Scientist: Which surface does this nanobody cover on its target, a beta-hydroxyacyl-ACP dehydratase from Acetobacteraceae?

The target: MSGRELGSFVIAADHPCLPGHFPGRPLVPGVVLLDEVFALVAADPGMTGRVVGGLANAKFLNPVRADQRVMVRIDRTVPNRLGFSCSVAEAEVLTGVLLLGEPA

The starting binder: QVQLQESGGGLVQAGGSLRLSCAASGNTFSINLMGWYRQAPGKEREFVAAITRGGSTNYADSVKGRFTISRDNAKNTVYLQMNSLKPEDTAVYYCASILFGYWGQGTQVTVSS

The predicted pose of the binder on its target:
Amino acid sequence: MSGRELGSFVIAADHPCLPGHFPGRPLVPGVVLLDEVFALVAADPGMTGRVVGGLANAKFLNPVRADQRVMVRIDRTVPNRLGFSCSVAEAEVLTGVLLLGEPA
Amino acid sequence: QVQLQESGGGLVQAGGSLRLSCAASGNTFSINLMGWYRQAPGKEREFVAAITRGGSTNYADSVKGRFTISRDNAKNTVYLQMNSLKPEDTAVYYCASILFGYWGQGTQVTVSS
Repeated sequence: MSGRELGSFVIAADHPCLPGHFPGRPLVPGVVLLDEVFALVAADPGMTGRVVGGLANAKFLNPVRADQRVMVRIDRTVPNRLGFSCSVAEAEVLTGVLLLGEPA
Repeated sequence: QVQLQESGGGLVQAGGSLRLSCAASGNTFSINLMGWYRQAPGKEREFVAAITRGGSTNYADSVKGRFTISRDNAKNTVYLQMNSLKPEDTAVYYCASILFGYWGQGTQVTVSS
């Protein structure tokens, strides 16, 4: 288990970006997951004046449904890139790399 | 394209309050994750607060308990309510579309002692 735990999030079933009304727990679109990851990274004190500049890549490994808790881990391997991974109950659901921008 | 326009900055005494607004336009996904950054003279731009379309919020430790980010999705507008202001909150405040890296032009907030 590499990197440090940054935080977690839950997408509620009534989230406005989820399509229509579904019985049960709807699937969470990948961009909604990325929004939550970016929000956690942006708030991390370890950013030290850096801003989130974009997404280099993402791999969606398993579906995420509403009301599941998603744990986010990060690992910085080079100065301008931040690796991240997301899990639900220890199963990986999403991995990727964020680009860190220069302060303006 | 995303267009962001901040308003509501100004001069306020320490301990006072101020409310910033950011009018946003763009496609649905480009304005889902919105936030505020600030830059004081001689310092790097720093994160202040973020809000998702679903209402999930995140704050820098330095502003927790004093600042509240909110949004009105019908108006595509994001707000930053700043209470208990301190001189160290003095900065240009920028609205941002965080996922896509778009920024407004900024609004000056000056907190006098």

Colleague: One face of a helix and the loops beside it, in the model. All structures and outcomes here are computed, with no experimental check. Numbering is sequential along each chain, not an antibody scheme.

Scientist: The binder's Thr52, in CDR2, grazes the target's Glu36. Would Thr52 to Val hurt binding?

Colleague: Yes, it's predicted to hurt badly, leaving no reliable pose. Valine replaces a hydroxyl with a methyl, probably a poor neighbour for an acid.

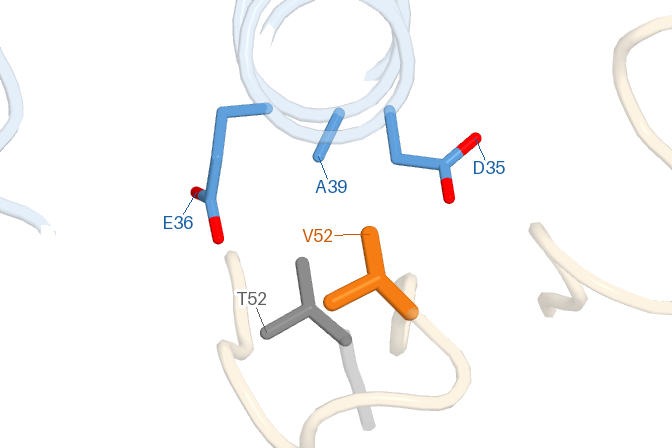
Thr52 to Val near the target's Asp35, Glu36 and Ala39, with the old side chain gray, the new orange and target residues blue. Throughout, dashed lines are the polar contacts of just the one model drawn; the description keeps to bonds found in a majority of the models.

Scientist: Ser56, also in CDR2, hydrogen-bonds to that Glu36. What does Ser56 to Asp do to complex formation?

Colleague: It's predicted to be strongly disfavoured, with no trustworthy pose. The two negative charges likely repel.

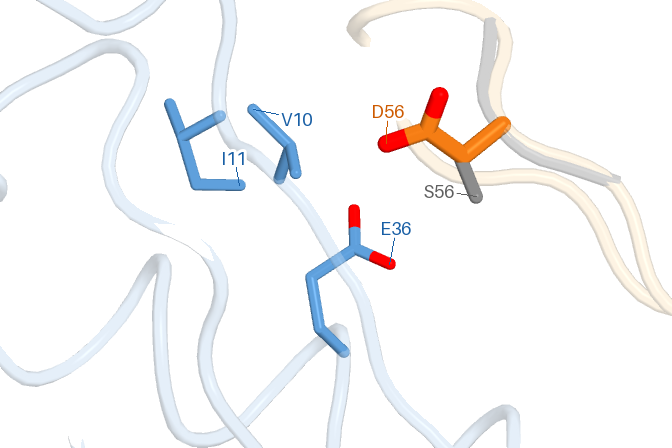
Ser56 to Asp, overlaid on the earlier pose, near the target's Val10, Ile11 and Glu36.

Scientist: Leu99 in CDR3 rests against the target's Phe38. Does Leu99 to Asn push affinity up or down?

Colleague: Sharply up, in the prediction, making this the best design so far. Asparagine keeps the Phe38 contact and hydrogen-bonds to the target's Asp35, while the binder's Trp103 reaches the target's Pro103. A polar group seems to suit this spot.

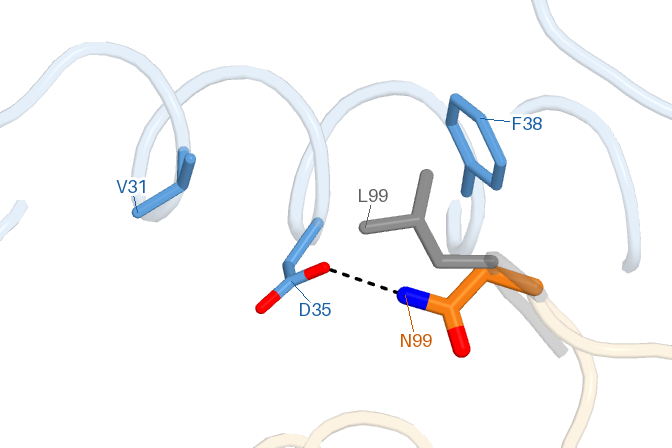
Leu99 to Asn with the target's Val31, Asp35 and Phe38.

Scientist: Asn58 in CDR2 touches the target's Ala43. Would skipping Asn58 to Gln mean missing a better binder?

Colleague: No, predicted binding declines steeply. Glutamine adds the target's Ala39 and Leu40, while the framework loses contacts with the target's Gly49 and Pro103 and gains Ala104. That doesn't clearly explain the drop.

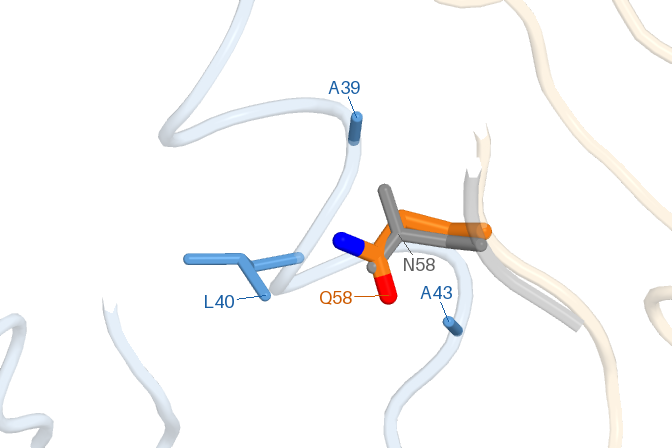
Asn58 to Gln with the target's Ala39, Leu40 and Ala43.

Scientist: Ile98 in CDR3 sits against the target's Ala42. Is Ile98 to Val a help, a hindrance or neither?

Colleague: A large predicted hindrance. Valine only brushes the target's Ala42 and Val52, and the binder's Thr52 loses a hydrogen bond to Glu36. The shorter side chain probably underfills the space.

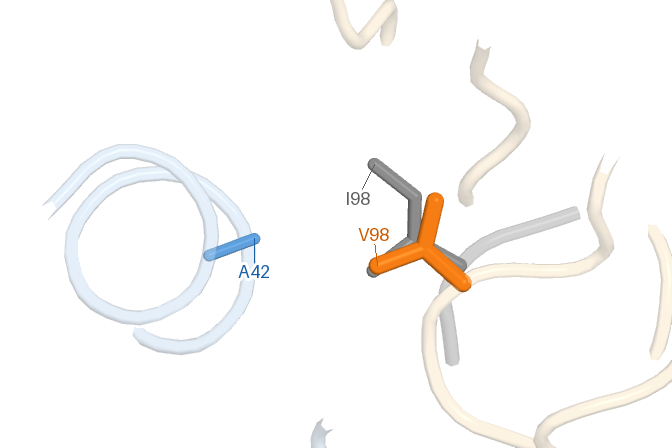
Ile98 to Val beside the target's Ala42.

Scientist: Leu33 in CDR1 contacts the target's Phe38 and Ala39. Would Leu33 to Pro weaken binding?

Colleague: No, it's expected to help, and joins Asn99 in the best design so far. The pose shifts, with proline against the target's Asp35 and Phe38. The binder's Thr52 and Arg53 backbone engage Asp35, though Thr52 and Asn99 lose their hydrogen bonds to the target's acids. The compact ring may let the binder settle better.

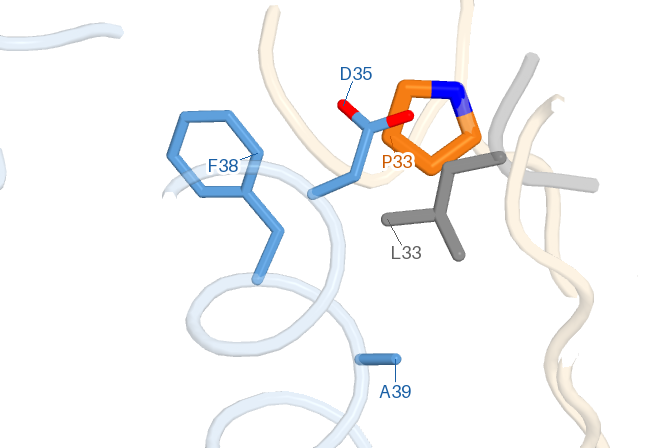
Leu33 to Pro with the target's Asp35, Phe38 and Ala39.

Scientist: Ala96, at the base of CDR3, hardly reaches the target's Val51. How does Ala96 to Val affect complex formation?

Colleague: It's predicted to be essentially unaffected, so alanine stays. Valine makes fuller contact with Val51, apparently to little benefit.

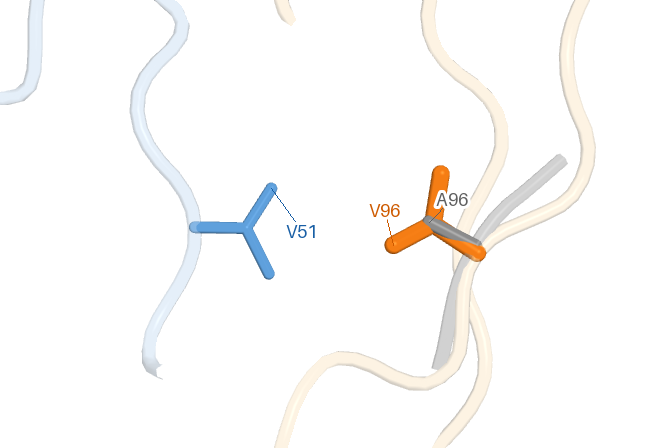
Ala96 to Val beside the target's Val51.

Scientist: The binder's Gly101, in CDR3, shares a backbone hydrogen bond with the target's Val52. Which way does Gly101 to Asn move affinity?

Colleague: Neither way, the model suggests, so glycine stays. Asparagine instead lies against the target's Val51 and the target's own Gly101, perhaps offsetting the lost bond.

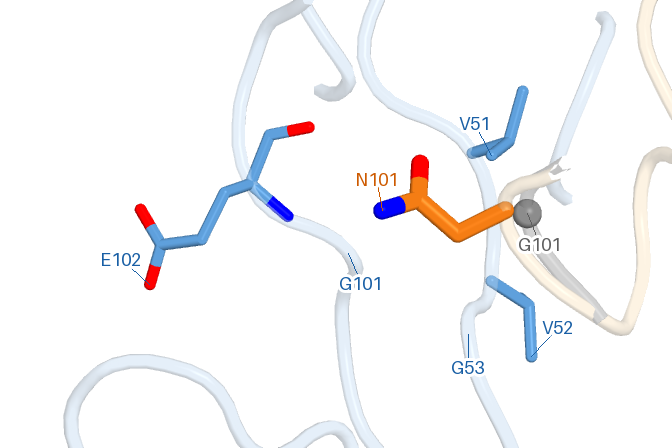
The binder's Gly101 to Asn near the target's Val51, Val52, Gly101 and Glu102.

Scientist: Asn99 now touches the target's Phe38 and bonds backbone to backbone with its Gly54. Would I miss a better binder by dropping Asn99 to Leu?

Colleague: No, computed binding falls a long way. Leucine touches both residues without that bond, and the binder's Gly101 loses its bond to Val52. Asparagine's advantage thus outlasts its hydrogen bond to Asp35, possibly because it helps align CDR3's backbone with the target's.

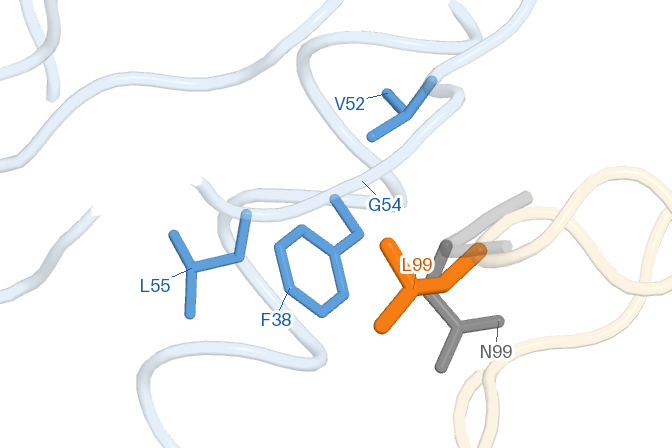
Asn99 to Leu with the target's Phe38, Val52, Gly54 and Leu55.

Scientist: Arg53 in CDR2 touches the target's Cys17 and holds its Asp35 by a salt bridge and a backbone hydrogen bond. Your verdict on Arg53 to His?

Colleague: A major hindrance, as predicted. Histidine keeps only Cys17, and the binder's Gly101 again loses its backbone bond. Shorter and mostly neutral, histidine probably cannot replace arginine opposite the acid.

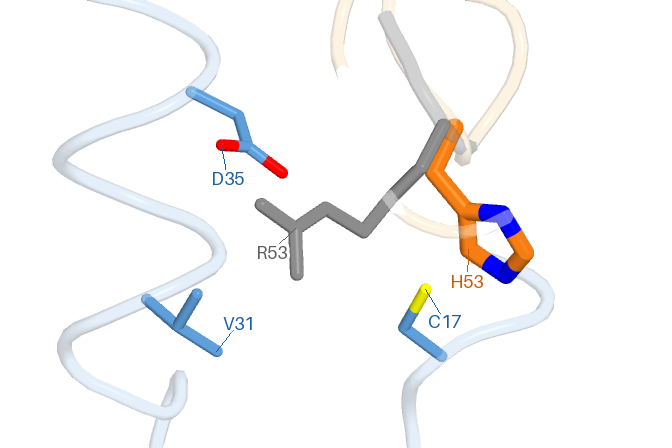
Arg53 to His with the target's Cys17, Val31 and Asp35.

Scientist: Ile98 now nestles among the target's Phe38, Ala39 and Ala42. Would Ile98 to Lys hurt?

Colleague: Yes, severely in the prediction, and no convincing pose emerges. Burying a charge among nonpolar residues is likely costly.

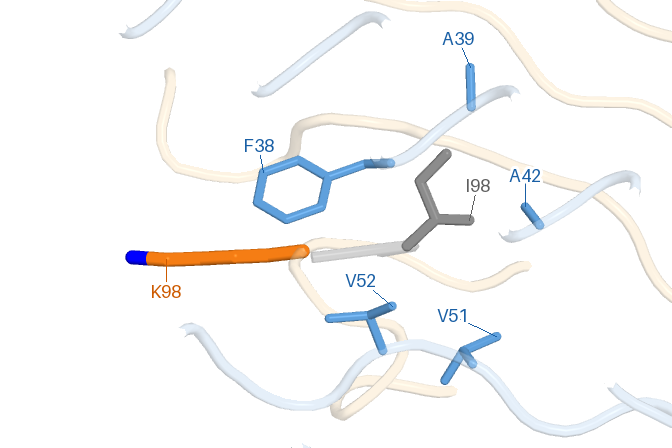
Ile98 to Lys, overlaid on the earlier pose, among the target's Phe38, Ala39, Ala42, Val51 and Val52.

Scientist: And Ile98 to Tyr, against those same residues?

Colleague: Complex formation is predicted to be heavily disfavoured, again without a dependable pose. The ring is probably too bulky. Together with valine and lysine, this suggests a closely fitted hydrophobic site.

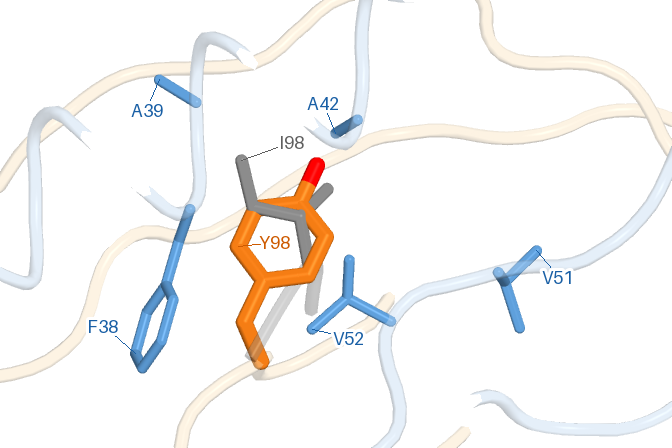
Ile98 to Tyr among the target's Phe38, Ala39, Ala42, Val51 and Val52.

Scientist: Asn58 now contacts the target's Ala39. Does Asn58 to Lys raise or lower affinity?

Colleague: Predicted affinity rises, and lysine enters the best design so far. It spans the target's Ala39, Leu40 and Ala43. Glutamine reached those too, in the earlier pose, so reach alone isn't the explanation. Lysine's longer nonpolar stem or its charge may matter.

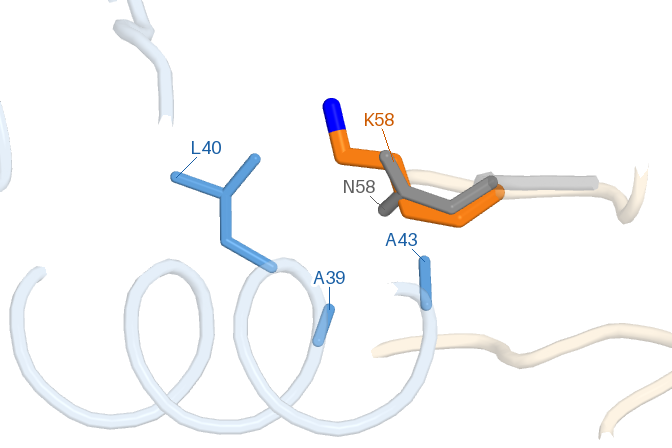
Asn58 to Lys with the target's Ala39, Leu40 and Ala43.

Scientist: Thr52 now lies against the target's Asp35 and Glu36. Is Thr52 to Tyr worth keeping?

Colleague: No, modelled binding is far poorer, with no credible pose. Tyrosine has a hydroxyl, but on a large ring. Since valine also fares badly, the site probably needs something both small and polar.

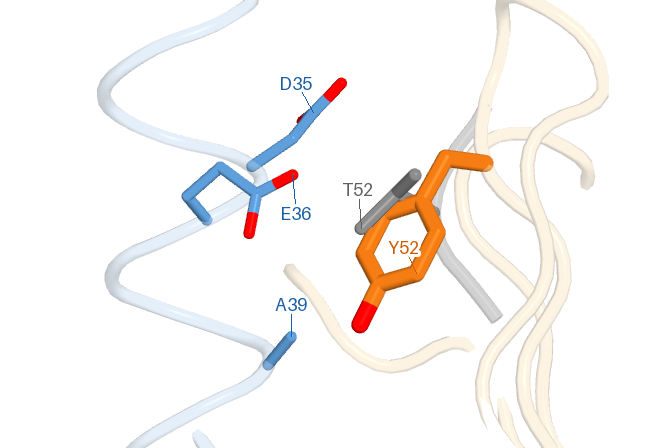
Thr52 to Tyr near the target's Asp35, Glu36 and Ala39.

Scientist: Pro33 touches the target's Asp35 and Phe38. With Lys58 present, is Pro33 to Leu a help or a hindrance?

Colleague: A predicted hindrance, so proline stays. Leucine returns to Phe38 and Ala39, and the binder's Tyr37 and Arg45 lose their hold on the target's Gly49, though other contacts form. Position 33 seems to influence how the framework sits.

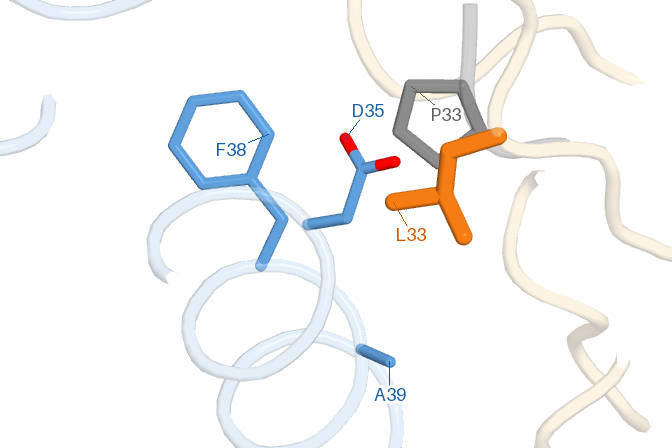
Pro33 to Leu with the target's Asp35, Phe38 and Ala39.

Scientist: The binder's Gly101 still pairs with the backbone of the target's Val52. Would Gly101 to Glu hurt?

Colleague: Yes, it's expected to hurt greatly. Glutamate touches the target's Val51 and Gly101, the binder's Ile98 takes over the bond to Val52, and Arg53 loses its backbone bond to Asp35. Asparagine is tolerated here, so extra length or negative charge near the target's Glu102 may be responsible.

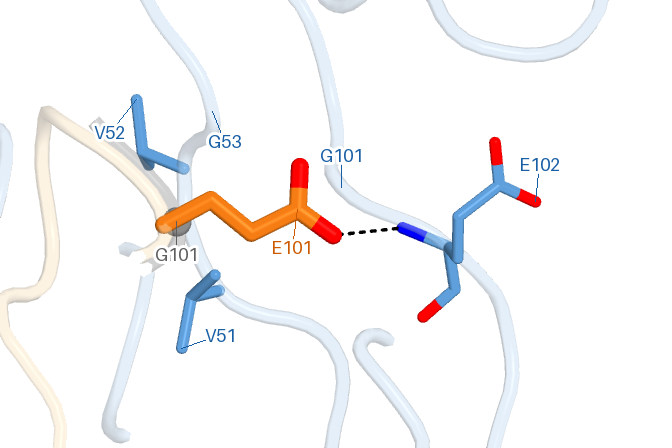
The binder's Gly101 to Glu near the target's Val51, Val52, Gly101 and Glu102.

Scientist: Which design is best overall?

Colleague: The one combining Leu33 to Pro, Asn58 to Lys and Leu99 to Asn. It's predicted to bind far better than the starting binder, with a confidently modelled interface.

Its sequence: QVQLQESGGGLVQAGGSLRLSCAASGNTFSINPMGWYRQAPGKEREFVAAITRGGSTKYADSVKGRFTISRDNAKNTVYLQMNSLKPEDTAVYYCASINFGYWGQGTQVTVSS

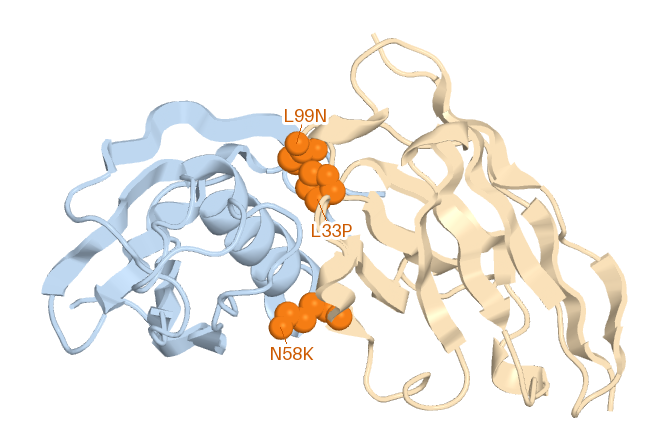
The final complex, with the target pale blue, the binder pale orange and the changed side chains as orange spheres.

Scientist: So what does this target want from a binder?

Colleague: Facing the target's acidic Asp35 and Glu36, the predictions favor small hydroxyl side chains at binder positions 52 and 56, and arginine at 53, although only its backbone bond persists in the final model. Along the helix's nonpolar face, they favor proline at 33, isoleucine at 98 and lysine at 58.

In CDR3, they favor asparagine at 99 and glycine or asparagine at 101, with the loop's backbone bonding to the target's Val52 and Gly54. The framework's Tyr37, Arg45, Phe47 and Trp103 also contact the target, but no trial tests them.

They disfavor acids at 56 and 101, valine or tyrosine at 52, histidine at 53, glutamine at 58, leucine at 33 or 99, and a smaller, bulkier or charged residue at 98.